# Designing a minibinder against PaREP1

The target is PaREP1, a protein from Pyrobaculum, possibly represented here by a single domain.

Target sequence: MGNSVRAEVVRIPLDKIARARLEESKAEVEVAKKFMEAGLLRNAAGKAFQAWKSYLSYLAIKNQDLFHFEGYKQLGKGLAVPRKEWVLAVVPTTMLAAISEKLREREPDVVELTALALILHEYQYNGPDPSGVVSKIPSDEVAKGLLEHFLKKLEEKLSK

Its site combines several helices with loops and short strands, offering both hydrophobic and charged side chains. The binder, a 64-residue minibinder, meets it mainly through helices 1 and 3.

Starting binder: MEEFRKKLEKILEAFAKGKISKKMRKEARKLLKELSNYGPTEEVEEFESLLRALLAEFEDFDDE

A model of the two together, with the target as the first chain:
């Protein structure tokens, strides 16, 4: 009459991946710029958003003391990842605001750029929307300007 | 996508058991490349991030 259920846990070695997350962000920025040069603004927004998630992962791992998560993210078929590792390494879209809020006193502009990244993510999925219902970016022209601004700011952070 | 998920589950089981051979690492990298063939969904983005994170600690899985 013991515990017969066994969960298999996948571990993500946060300290070992921090540099890789930073380098991924740099690479994603370059891809986003190539999409912009090609006029593929929704693809550029997607890569800009991924670049931001990679950068936030790097920052969150470097500031692990700010983050306290319990439990597990279920992956299906009895597989799970500790929630802290899932949030900090994977950076699910639903956690971006929470991560940026925790980082706000240590990392300048992270809250504001996270908000912009989320708006660009909506544009990636929905395209321009003059009504503002499914995207807050009314036109491709506005999207291009916001992308240029966002990528410039992220590049400034990555050059440090 | 069903075929991809079955392959992913086997890779994740291997990571969970700590039995990550060179062959399994190569298969995981092939799965990562396969993800680029799918449209952008939250699930695809999360699996990509997970695989990249799990593979990041290995310098060169063919170089031992």
């Amino acid at each position: 009459m013991g515990n017969s259920v066994r969960a298999e846990v996948v571990r993500i070695p946060l300290d070992k991946i921090a540099r890789a997350r930073l380098e991924e962000s740099k690479a994603e920025v370059e891809v986003a710029k190539k999409f912009m040069e090609a006029g593929l603004l929704r693809n550029a927004a997607g890569k800009a958003f991924q670049a931001w998630k990679s950068y936030l992962s790097y920052l969150a791992i470097k500031n692990q003391d700010l983050f306290h998560f319990e439990g597990y993210k279920q992956l299906g078929k009895g597989l799970a990842v500790p929630r802290k590792e899932w949030v900090l390494a994977v950076v699910p879209t639903t956690m971006l605001a929470a991560i940026s809020e925790k980082l706000r006193e240590r990392e300048p502009d992270v809250v504001e750029l996270t908000a912009l990244a989320l708006i660009l993510h909506e544009y990636q999925y929905n395209g321009p929307d003059p009504s503002g219902v499914v995207s807050k970016i009314p036109s491709d022209e506005v999207a291009k300007g916001l992308l240029e601004h966002f990528l410039k700011k992220l590049e400034e952070k990555l050059s440090k | 996508m069903e075929e991809f998920r079955k392959k992913l589950e086997k890779i994740l089981e291997a990571f969970a058991k700590g039995k990550i051979s060179k062959k399994m690492r190569k298969e995981a990298r092939k799965l990562l490349k396969e993800l680029s063939n799918y449209g952008p969904t939250e699930e695809v983005e999360e699996f990509e991030s997970l695989l990249r994170a799990l593979l990041a600690e290995f310098e060169d899985f063919d170089d031992e």

All structures and binding effects here are computed, and would need experiments to confirm them. Each mutant is built on, and compared with, the best design so far, called the reference. Substitutions always refer to the binder.

## 1. Is Glu46Val better, worse or a tie?

Far worse, by prediction. In the reference, this helix 3 glutamate lies against target Trp86 and Val90; the mutant has no reliable placement. Despite those hydrophobic neighbours, a short, branched, nonpolar side chain seems unsuitable.

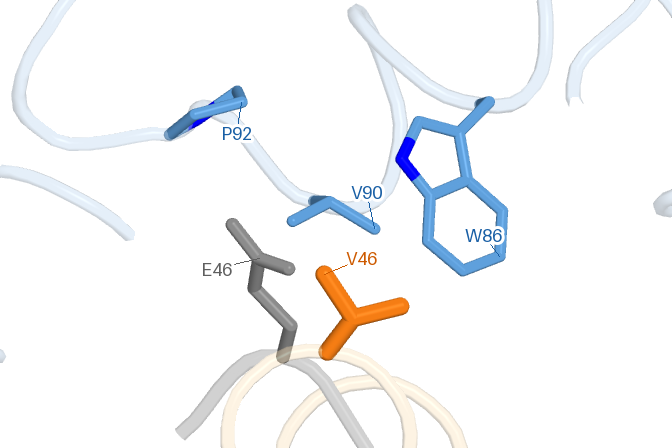
Glu46Val beside target Trp86, Val90 and Pro92, with the old side chain gray, the new one orange and target residues blue. These views use one predicted model apiece and draw its polar contacts as dashes; some don't hold up in repeat predictions, and the text doesn't count them.

## 2. Does Glu9Arg + Leu50Met + Leu55Glu + Glu57Ile weaken or strengthen binding?

It weakens predicted binding. Arg9 in helix 1 gains a hydrogen bond to the backbone of target Leu75. In helix 3, Met50 leaves target Ile12 and Leu75, Ile57 forfeits the salt bridge to target Lys16, and position 55 stays off the interface. The binder also shifts, so no single cause stands out.

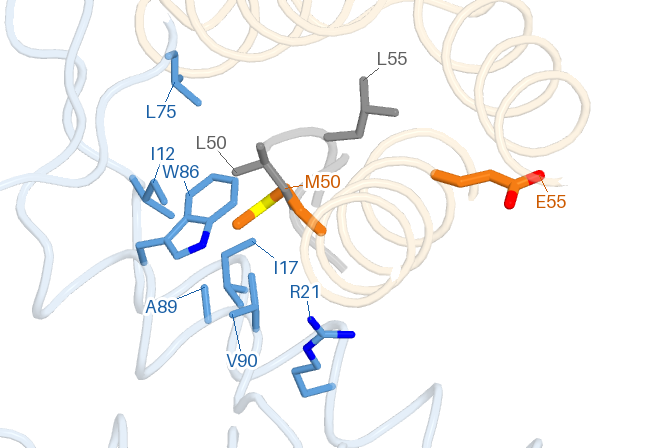
Leu50Met and Leu55Glu, with target Ile12, Leu75, Trp86 and Val90.

## 3. How does Glu9Arg + Phe15Leu + Thr41Asp + Leu50Met compare with the reference?

It probably underperforms by a wide margin. No dependable complex emerges. Glu9 and Leu50 had rested against the target, while Phe15 and the loop residue Thr41 only grazed it, but their effects cannot be separated.

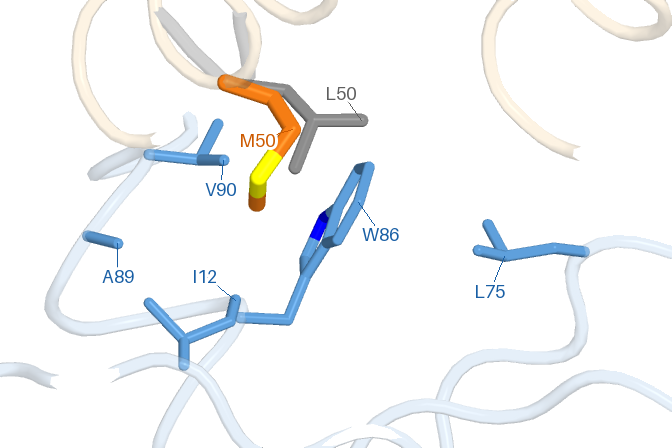
Leu50Met near target Ile12, Leu75 and Trp86.

## 4. Is Pro40Ser a help, a hindrance or neither?

Neither, the prediction suggests. Serine keeps this loop's backbone hydrogen bond to target Tyr125 and trades proline's packing there for a hydrogen bond to target Gln124, apparently an even exchange. Pro40 stays.

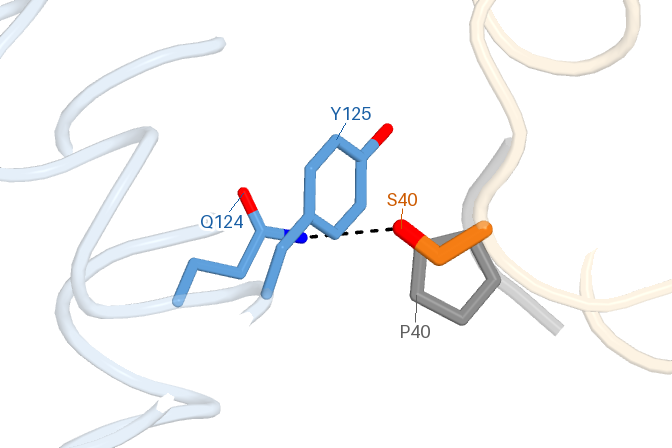
Pro40Ser beside target Gln124 and Tyr125.

## 5. Does Glu13Lys + Ser49Asp + Leu55Tyr + Glu59Lys make a better or worse binder?

A much worse one in the model, with no convincing pose. Glu13 had touched target Leu79, and Ser49 target Val90; the other two lacked steady contacts. A charge beside Val90 could be costly, but Ser49Asp is not isolated here.

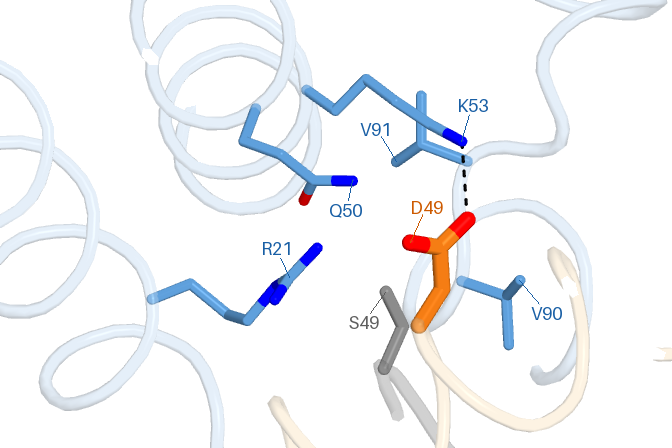
Ser49Asp near target Arg21, Lys53 and Val90.

## 6. Does Glu9Val + Lys17Arg + Glu42Phe + Glu46Leu strengthen, weaken or preserve binding?

It weakens it greatly, by this estimate, leaving the binder's position uncertain. Three interface glutamates turn hydrophobic, including Glu42 in helix 3, which hydrogen-bonded to target Thr93 and His121. Losing those polar groups may matter, though the blame cannot be divided.

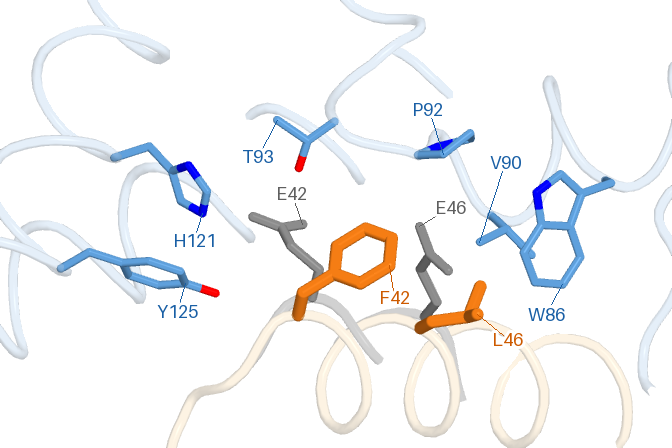
Glu46Leu and Glu42Phe laid onto the earlier pose, near target Trp86, Val90, Thr93 and His121.

## 7. Does Glu42Thr rate as better, worse or level?

It is computed to be far worse. Glutamate engaged target Thr93, His121 and Tyr125, whereas threonine holds no lasting contact, probably for lack of reach. New hydrogen bonds from binder Glu45 and Ser49 do not compensate.

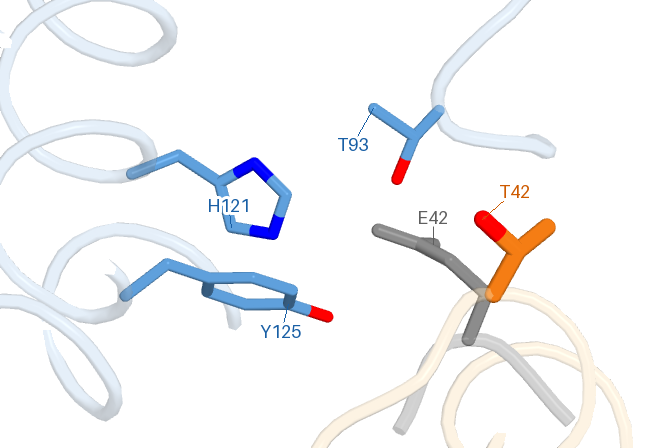
Glu42Thr with target Thr93, His121 and Tyr125.

## 8. Is binding stronger or weaker with Glu13Lys + Thr41Asn + Glu42Asp + Leu50Met?

Much weaker, as modelled. Lys13 and Asn41 keep their predecessors' contacts, and Met50 exchanges target Leu75 for Val90. Asp42 retains the charge but loses the hydrogen bonds, only brushing target Thr93 and Thr94. That fits a need for length at position 42, without proving it.

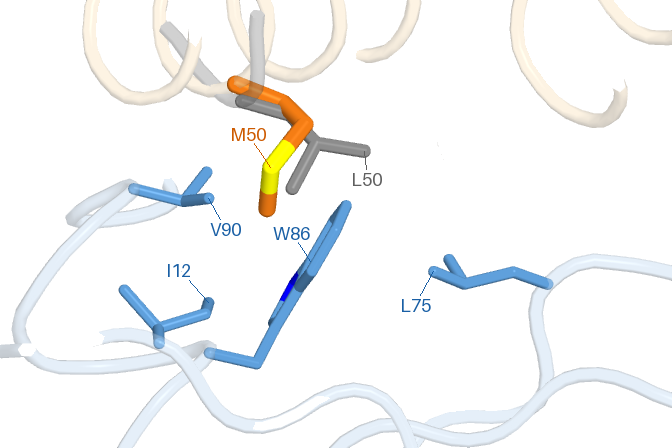
Leu50Met among target Ile12, Leu75, Trp86 and Val90.

## 9. How does Lys17Arg measure up to the reference?

It probably outperforms it. Lysine in helix 1 hardly reached target Glu8, while arginine lies against it and forms a salt bridge, plausibly helped by its broad guanidinium group. Binder Arg52 also gains a salt bridge to target Glu28. This mutant becomes the reference.

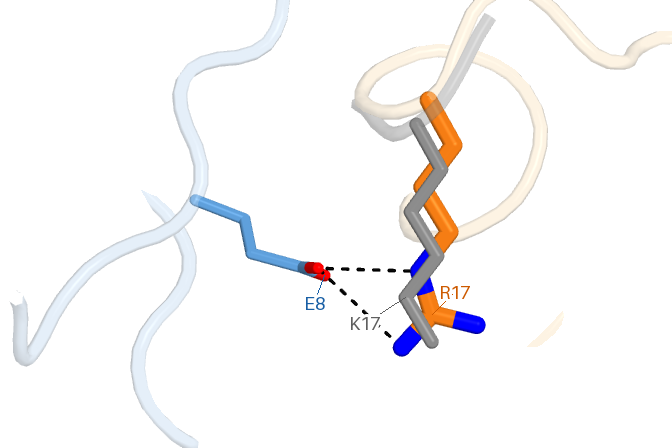
Lys17Arg beside target Glu8.

## 10. Does Leu8Phe + Leu50Met + Ala56Ile + Glu57Val help, hinder or do neither?

It is predicted to help. Leu8 in helix 1 had no steady partner, but Phe8 nestles against target Leu75 and Trp86. Ile56 covers target Ala20, Glu23 and Glu24, where alanine touched Ile17; Met50 and Val57 keep the existing partners. The binder shifts, and its Glu9 hydrogen-bonds to the backbone of target Gly78 and Leu79. Fuller packing may explain the gain, and all four substitutions enter the reference together.

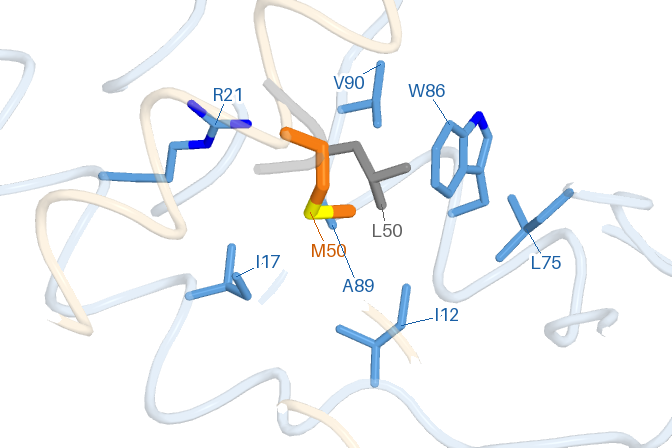
Leu50Met with target Ile12, Trp86 and Val90.

## 11. Is the binder better or worse with Glu13Lys?

Neither; it stays comparable in the prediction. Lysine turns a like-charge encounter with target Glu8 into a salt bridge and still touches target Leu79. However, binder Phe8 and Leu12 lose contact with target Leu75, perhaps cancelling the benefit. Glu13 stays.

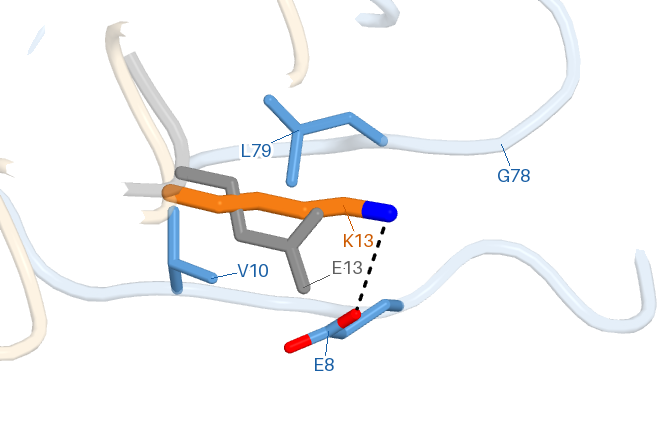
Glu13Lys near target Glu8 and Leu79.

## 12. What is the estimated effect of Arg17Ser + Glu46Val + Met50Val + Ile56Phe?

A large weakening, with no trustworthy pose. Serine cannot reproduce Arg17's salt bridge, nor valine the bonds Glu46 now makes to target Lys73 and Trp86. Two packing residues change too, so several causes are possible.

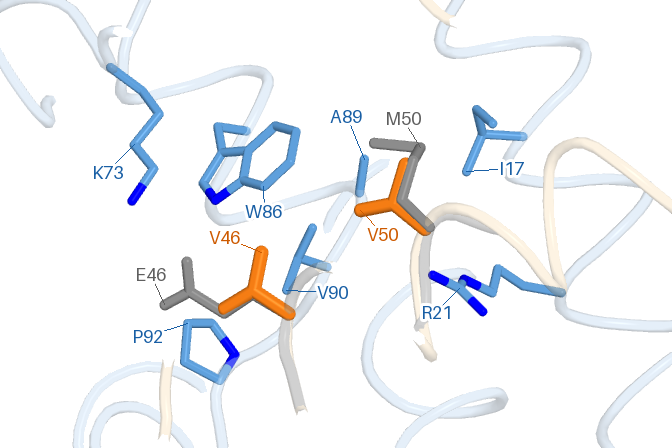
Glu46Val and Met50Val laid onto the earlier pose, near target Lys73, Trp86 and Val90.

## 13. Is Leu54Met better, worse or a tie?

A predicted tie. This helix 3 leucine only skims target Ile17, and methionine finds no steady partner, so the position seems to contribute little. Leu54 stays.

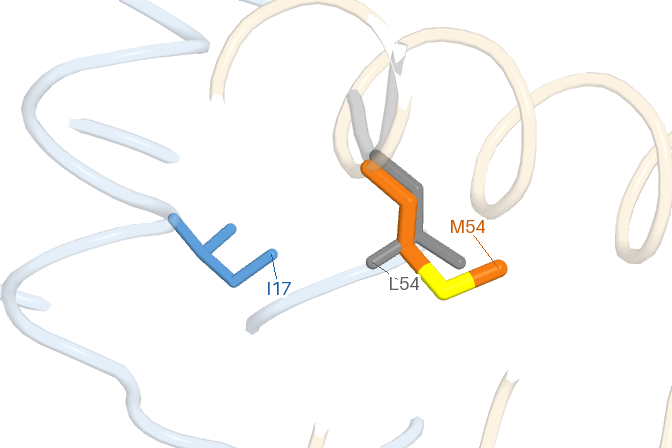
Leu54Met near target Ile17.

## 14. Does Phe15Lys weaken or strengthen binding?

It sharply weakens computed binding. In the reference, this helix 1 ring sits against target Pro13, Lys16 and Ile17. The mutant adopts a different pose, with lysine by target Val10 and Leu79. A charged chain probably cannot replace the ring on that largely nonpolar patch.

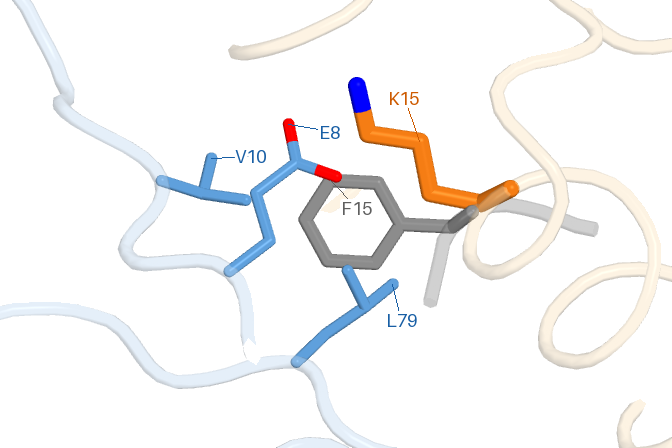
Phe15Lys near target Glu8, Val10 and Leu79, with the old binder laid onto the new pose.

## 15. How does Glu46Asn compare with the reference?

It probably matches it. Asparagine gives up the salt bridge to target Lys73 and the hydrogen bond to Trp86, yet still touches Val90 and Pro92, while binder Met50 gains packing. Given valine's earlier result, polarity or shape may matter more here than charge. Glu46 stays.

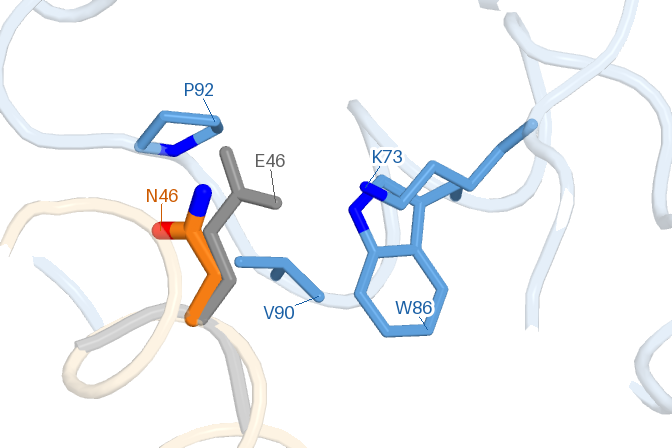
Glu46Asn with target Lys73, Trp86, Val90 and Pro92.

## 16. Is Glu2Trp a help, a hindrance or neither?

Neither, really, according to the model. At the start of helix 1, a salt bridge to target Lys77 gives way to packing against the same lysine, whose long chain and charged tip can suit either partner. Glu2 stays.

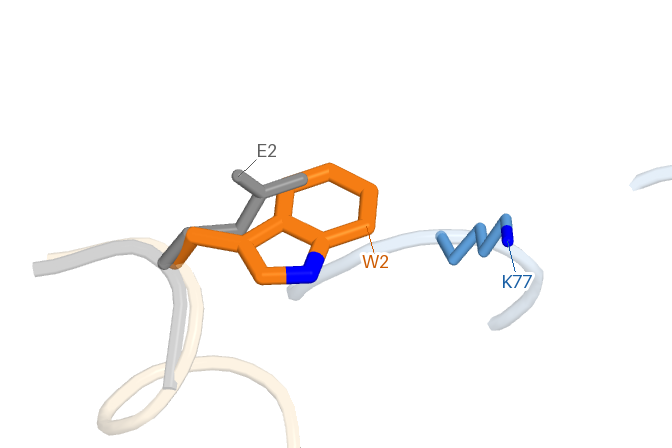
Glu2Trp beside target Lys77.

## 17. Does Arg5Tyr + Phe8Leu + Glu9Thr + Arg52Leu make a better or worse binder?

A far worse predicted binder. Leu8 loses the ring's contacts with target Leu75 and Trp86, and Thr9 loses the hydrogen bonds to the backbone of target Gly78 and Leu79. Positions 5 and 52 remain marginal, so the first two losses are the likelier causes.

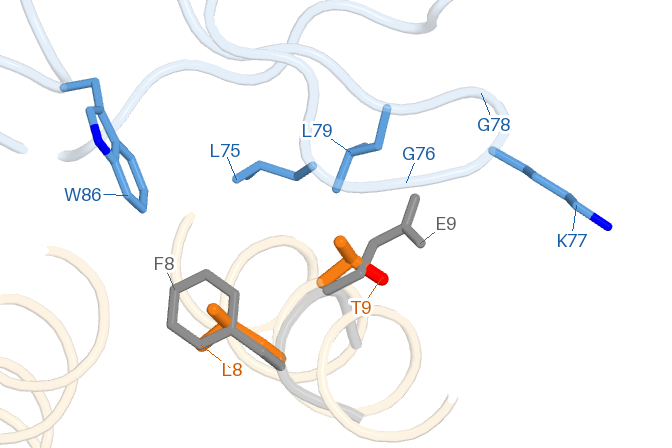
Glu9Thr and Phe8Leu by target Leu75, Gly78, Leu79 and Trp86.

## 18. Does Phe8Tyr strengthen, weaken or preserve binding?

It weakens it greatly, by this estimate. Tyrosine loses target Trp86 and scarcely meets Leu75. The binder shifts, and its Glu9 loses the hydrogen bonds to the target backbone. The added hydroxyl may be too bulky or too polar for this spot.

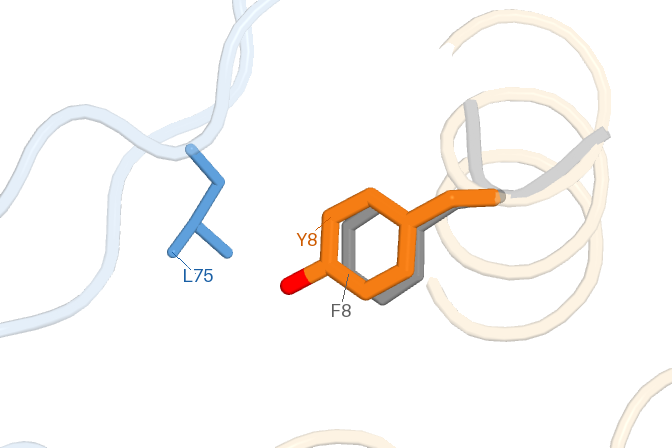
Phe8Tyr near target Leu75, with the old binder laid onto the new pose.

## What does PaREP1 want from a binder?

The best design is mutant 10, carrying Leu8Phe + Lys17Arg + Leu50Met + Ala56Ile + Glu57Val. It is predicted to bind far better than the start, with a confidently modelled interface.

Final binder: MEEFRKKFEKILEAFARGKISKKMRKEARKLLKELSNYGPTEEVEEFESMLRALLIVFEDFDDE

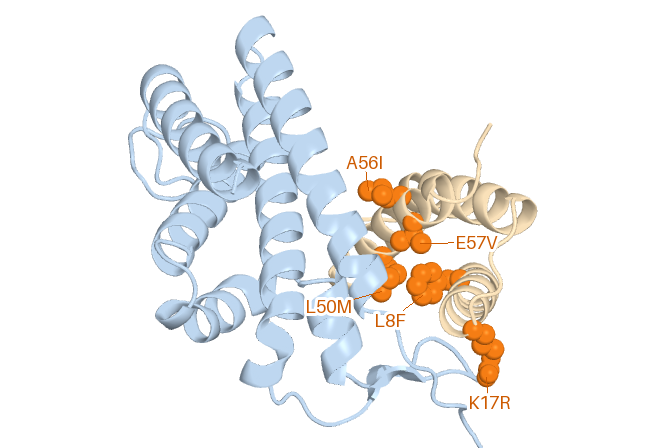
The final complex, with the target pale blue, the binder pale orange and side chains that differ from the start as orange spheres.

On helix 1, the predictions favor Phe8 against target Leu75 and Trp86, Phe15 against target Pro13, Lys16 and Ile17, and Arg17 paired with target Glu8. Binder Glu9 adds hydrogen bonds to the target's loop backbone, though it is never changed alone.

On helix 3, they favor glutamate at 42, reaching target Thr94 in the final pose, and a polar residue at 46, either glutamate or asparagine. Met50, Ile56 and Val57 supply packing, but their individual value is unresolved.

Binder positions 2, 13, 40 and 54 tolerate the single substitutions tried, and an extra salt bridge does not guarantee a gain. The predictions argue against tyrosine at 8, lysine at 15, a shortened side chain at 42 and valine at 46.